Engineer: The target is an HTH hxlR-type domain-containing protein from Flavobacteriia.

Target sequence: MLDFEFRSHCPISSALDIFGDKWSLVIIRDLFIGINTYSDFLKSPEKISTNILVDRIKKLRSHGILEFKRDVNDNKIKYYYLTDSGIDLFPMIMNLSLWSRKHLHVEPGPFSKRDYALIDLNGLDSFLKETTSKYIKTRETILN

Starting nanobody: EVQLVESGGGLVQAGGSLRLSCVASGIIVSDYDLAWYRQPPGNERDWVATIEGETKVYADSVKGRFTVSRDNAKNTLYLQMNSLEPEDTATYYCWDDDTRIWGQGTLVTVSS

Analyst: All structures and binding effects here are computed predictions, not measurements.

Engineer: Numbering each chain sequentially, the first mutation is E52V in the binder's CDR2, where glutamate forms a salt bridge with target R114. Is it beneficial, detrimental or neutral?

Analyst: Beneficial, by prediction, so this becomes the best design so far. Valine gives up the salt bridge and rests against target L118, suggesting that a nonpolar contact with this helix is worth more here.

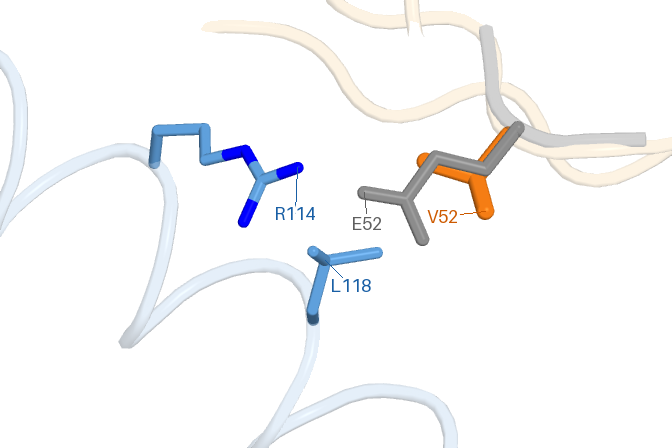
E52V beside target R114 and L118, with the old side chain gray, the new one orange and target residues blue. Only one of the repeated predictions is pictured each time, with dashes for its possible hydrogen bonds; the discussion ignores those that don't recur across predictions.

Engineer: Should V52M, which replaces that valine against target L118, be avoided?

Analyst: Not necessarily; predicted binding is similar, though valine stays. Methionine still meets L118, which may suffice, although binder T50 loses contact with target R114.

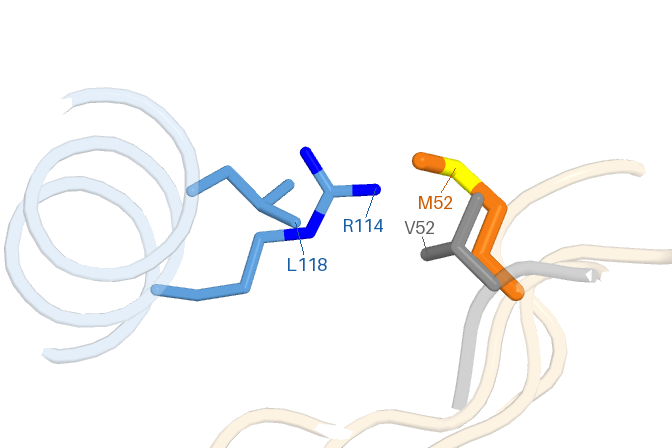
V52M beside target R114 and L118.

Engineer: How does V52P, at the same contact with target L118, affect the favourability of binding?

Analyst: It is predicted to go down. Proline keeps that contact, but target L121 now meets binder T55 instead of V57. The rigid ring may reshape CDR2.

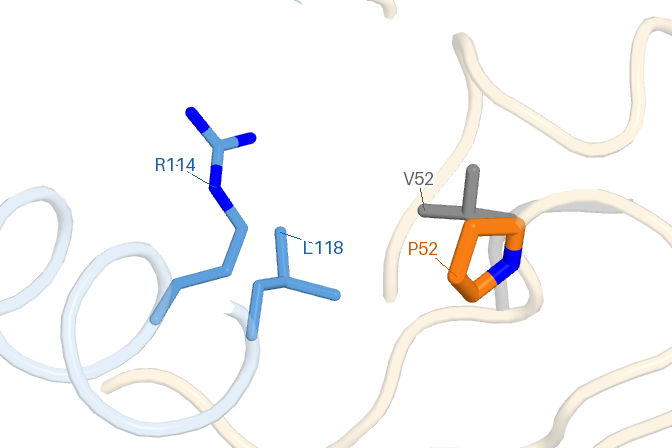
V52P beside target R114 and L118.

Engineer: Explain what W95S does. This CDR3 tryptophan lies against target F111.

Analyst: It severely impairs predicted binding. The mutant cannot be placed reliably on the target, probably because small, polar serine cannot replace a broad aromatic surface.

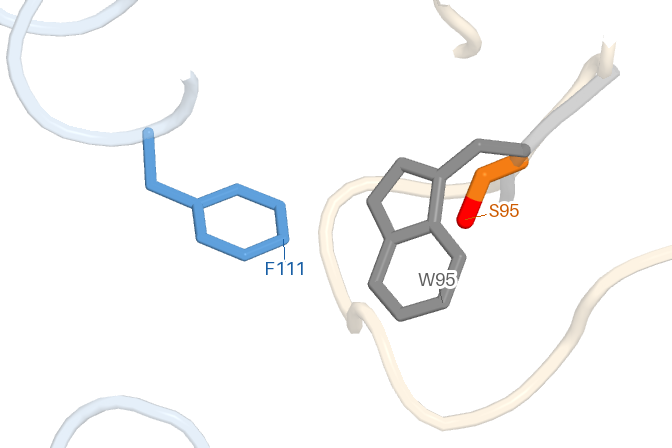
W95S with target F111.

Engineer: Binder D33 in CDR1 forms salt bridges with target R114 and K134. How would you label D33Q?

Analyst: Neutral in the predictions, so aspartate stays. Glutamine only grazes target R114, L118 and K134. The binder's acidic D97 and D98 may provide enough charge pairing.

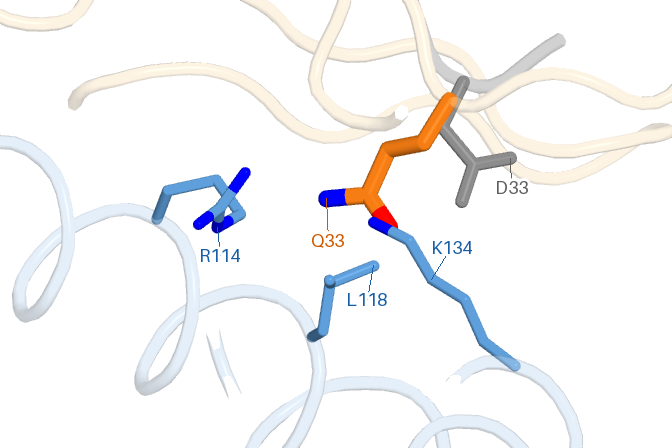
D33Q with target R114, L118 and K134.

Engineer: Should we avoid W95F, which changes the ring facing target F111?

Analyst: Not necessarily; it is computed to be neutral, and tryptophan stays. Phenylalanine also contacts F111, so a smaller aromatic ring seems adequate. Binder R100 shifts its packing from target G34 to F111.

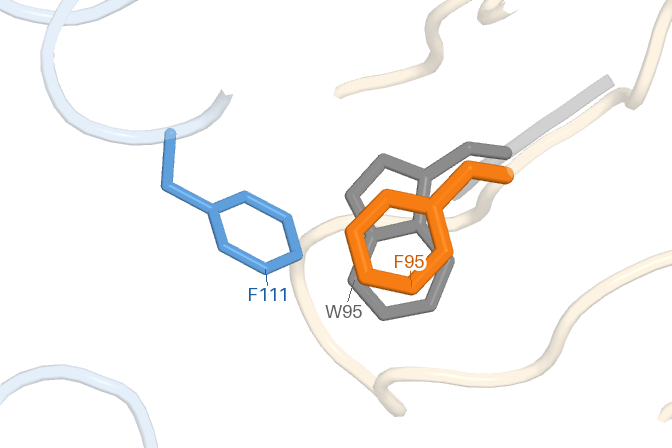
W95F with target F111.

Engineer: How does the favourability of binding respond when W95M replaces the tryptophan on target F111?

Analyst: It falls in the model. Methionine reaches F111, binder R100 shifts in the same way, and binder D97 gains packing against target R114. A flexible chain probably fits F111 less well than a flat ring.

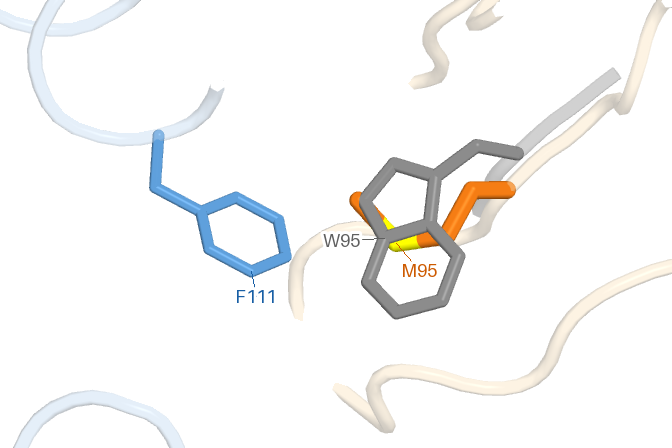
W95M with target F111.

Engineer: Binder D97 in CDR3 pairs with the charges of target R114 and K134. What does D97Y do?

Analyst: It greatly weakens predicted binding, and no dependable bound arrangement emerges. Lost charge pairing, added bulk or both could be responsible.

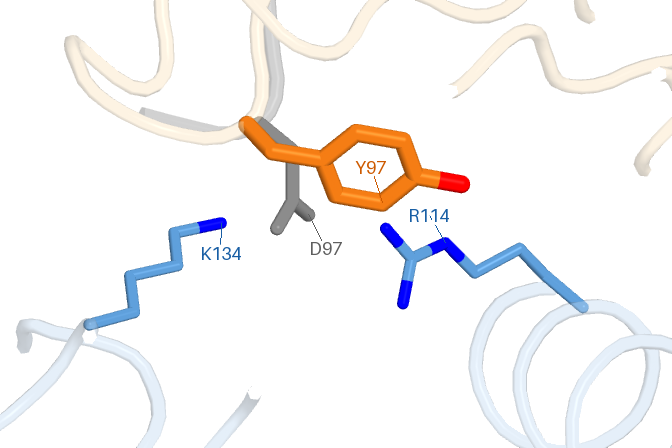
D97Y laid onto the earlier design's pose, with target R114 and K134.

Engineer: Choose a label for D33T, which replaces the CDR1 aspartate bridging target R114 and K134.

Analyst: Neutral, as modelled, and it is not kept. Threonine merely brushes R114. As with glutamine, the remaining acids may compensate.

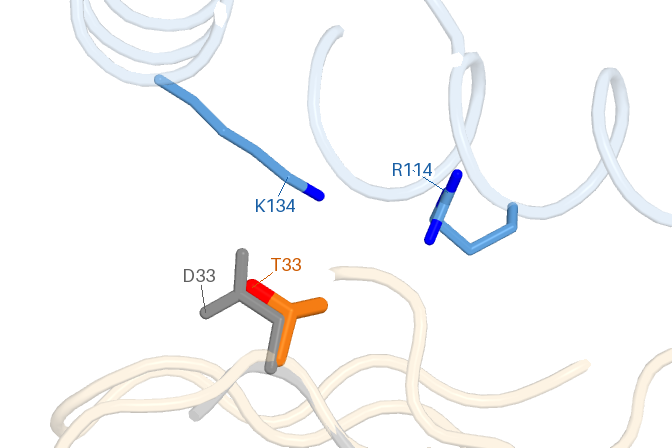
D33T with target R114 and K134.

Engineer: Binder D98 in CDR3 leans on target K134 and forms a salt bridge with it. Should D98N be avoided?

Analyst: No, it boosts predicted binding and joins E52V in the best design so far. Asparagine hardly reaches K134, so the contacts do not explain the gain. With binder D33 and D97 already at that lysine, removing a third acid might ease charge crowding.

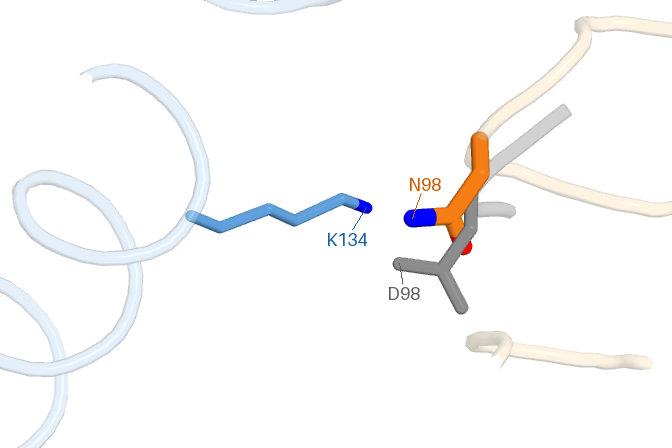
D98N with target K134.

Engineer: Binder T99 in CDR3 has no stable target contact. How does T99L affect the favourability of binding?

Analyst: It is essentially unaffected in the prediction, so threonine stays. Leucine finds no lasting contact either.

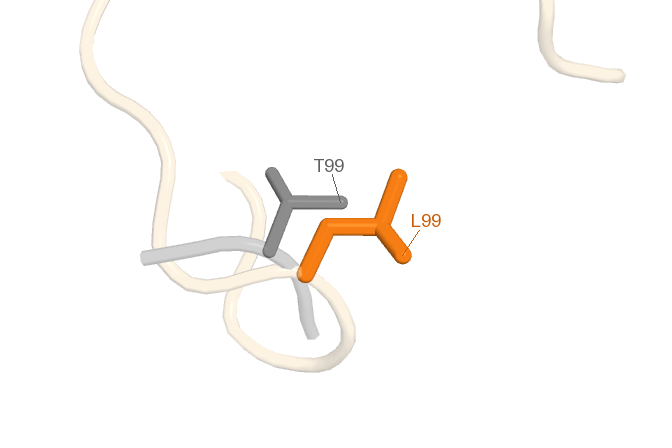
T99L, with no target residue close enough to draw.

Engineer: Explain what I28T does in CDR1, where isoleucine also lacks a steady partner on the target.

Analyst: It leaves expected binding about the same and is not carried forward. Threonine likewise fails to engage the target, which probably explains this.

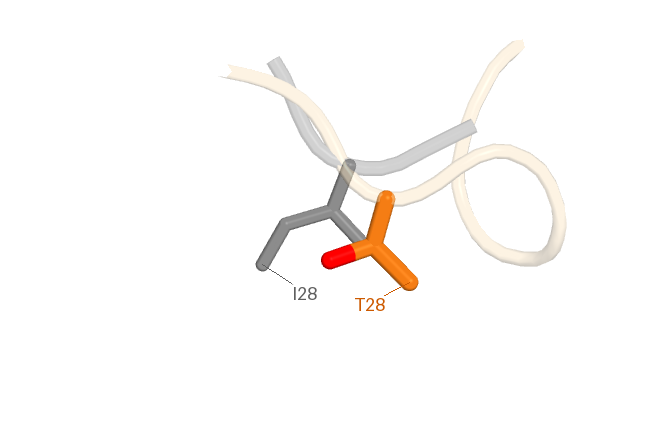
I28T, with no target residue near enough to show.

Engineer: Binder R100 in CDR3 hydrogen-bonds to the backbone of target I33 and lies against I33 and G34. Is R100N beneficial, detrimental or neutral?

Analyst: Strongly detrimental, by prediction. Asparagine keeps the G34 contact but loses the hydrogen bond, perhaps for lack of reach. Binder W95 picks up target I33, while binder D33 loses its bridge to target R114 and framework D46 its packing against target K113.

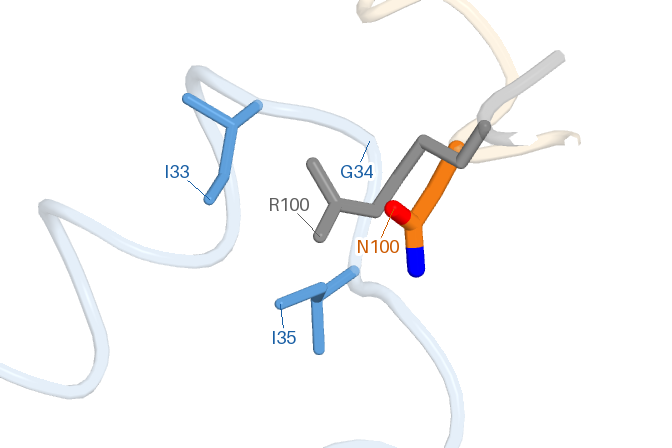
R100N with target I33, G34 and I35.

Engineer: Should R100I, replacing the same arginine at target I33 and G34, be avoided?

Analyst: Yes, predicted binding drops sharply. Isoleucine touches G34, but its side chain cannot donate a hydrogen bond. Binder D33 again loses its bridge to target R114, though binder N98 gains a hydrogen bond to target T138. Both replacements suggest that arginine's long reach to the backbone matters.

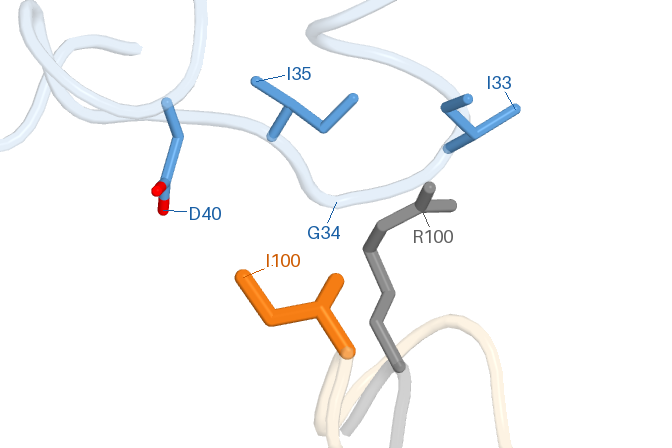
R100I with target I33, G34, I35 and D40.

Engineer: With D98N in place, binder D33 still bridges target R114 and K134. How does D33T affect the favourability of binding now?

Analyst: It goes down in the model. Threonine again only skims R114. D98N is the sole difference from the earlier D33T mutant, so this basic patch may tolerate losing one of these acids but not both.

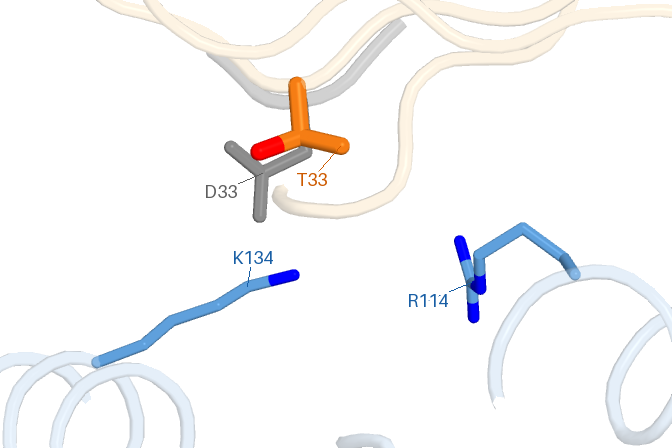
D33T beside target R114 and K134.

Engineer: Binder V57 in CDR2 nestles against target A117, L118 and L121. Explain what V57R does.

Analyst: It badly impairs computed binding, leaving the binder's placement uncertain. A long, charged side chain probably suits this nonpolar helix face poorly.

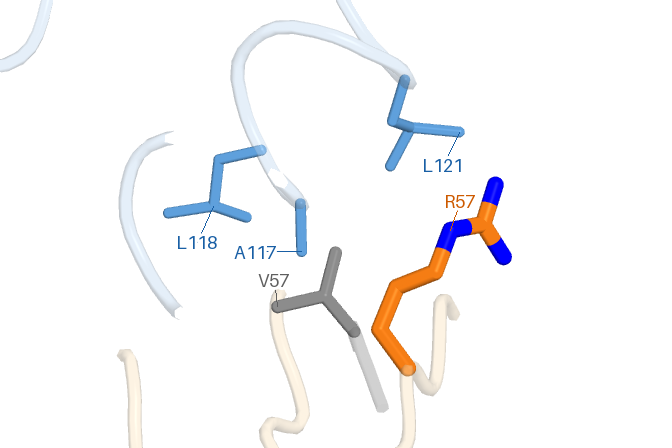
V57R with target A117, L118 and L121.

Engineer: Which label fits W95M now that D98N is present, with tryptophan still against target F111?

Analyst: Detrimental again, according to the prediction. Methionine keeps the F111 contact, while binder D33 loses its bridge to target R114. An aromatic ring seems preferred in both backgrounds.

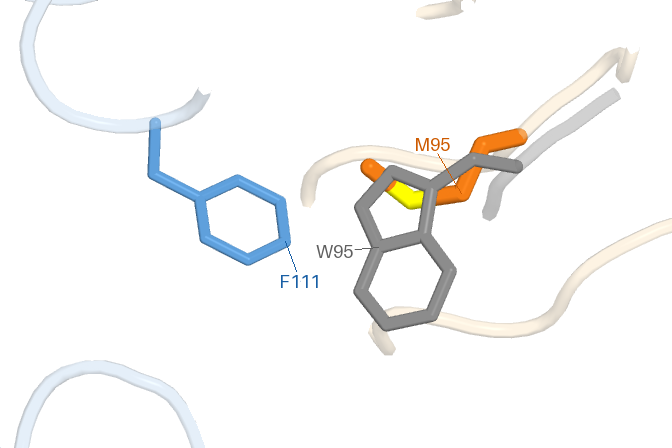
W95M beside target F111.

Engineer: Binder Y32 in CDR1 makes no persistent target contact. Should Y32H be avoided?

Analyst: No, it improves predicted binding and is kept. Histidine has no steady target partner either, so the contacts offer no explanation. An indirect effect on the loop carrying D33 is possible.

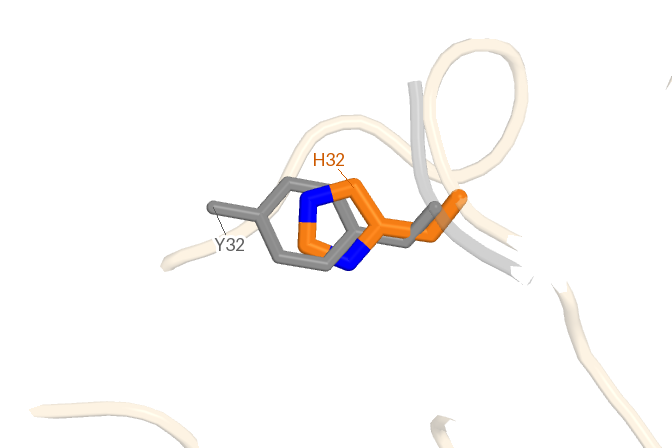
Y32H, with no target residue close enough to draw.

Engineer: Which design is best overall?

Analyst: The one carrying Y32H, E52V and D98N. It is predicted to bind far better than the start, with a confidently modelled interface.

Final sequence: EVQLVESGGGLVQAGGSLRLSCVASGIIVSDHDLAWYRQPPGNERDWVATIVGETKVYADSVKGRFTVSRDNAKNTLYLQMNSLEPEDTATYYCWDDNTRIWGQGTLVTVSS

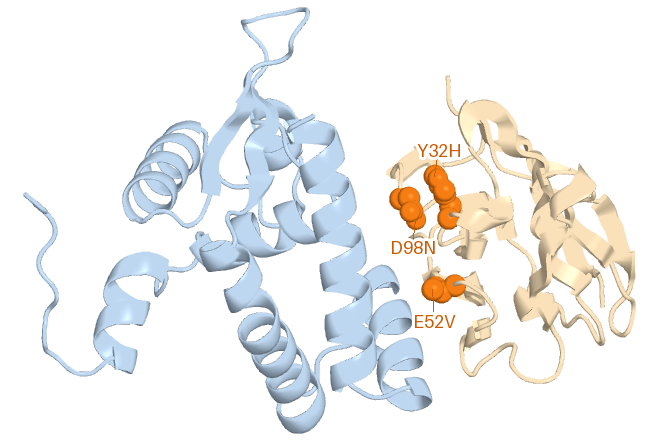
The whole final complex, with the target pale blue, the binder pale orange and side chains that differ from the start as orange spheres.

Engineer: What does this target want from a binder?

Analyst: The predictions favour nonpolar side chains along the target helix bearing A117, L118 and L121: valine at binder position 57, and valine or methionine at 52. They favour an aromatic ring at binder 95 against target F111, and arginine at 100 to reach the backbone of target I33.

Target R114 and K134 are best met by binder D33 and D97, with neutral asparagine at 98. Histidine is favoured at binder 32 for unclear reasons. Framework Y37, D46 and W47 add contacts around target P110 and K113, and binder T50 meets target R114, but their preferences are untested.

The predictions argue against proline at binder 52, arginine at 57, serine or methionine at 95, tyrosine at 97, and asparagine or isoleucine at 100. They also disfavour threonine at 33 once 98 is asparagine, so a charge that looks dispensable in one design can matter in the next.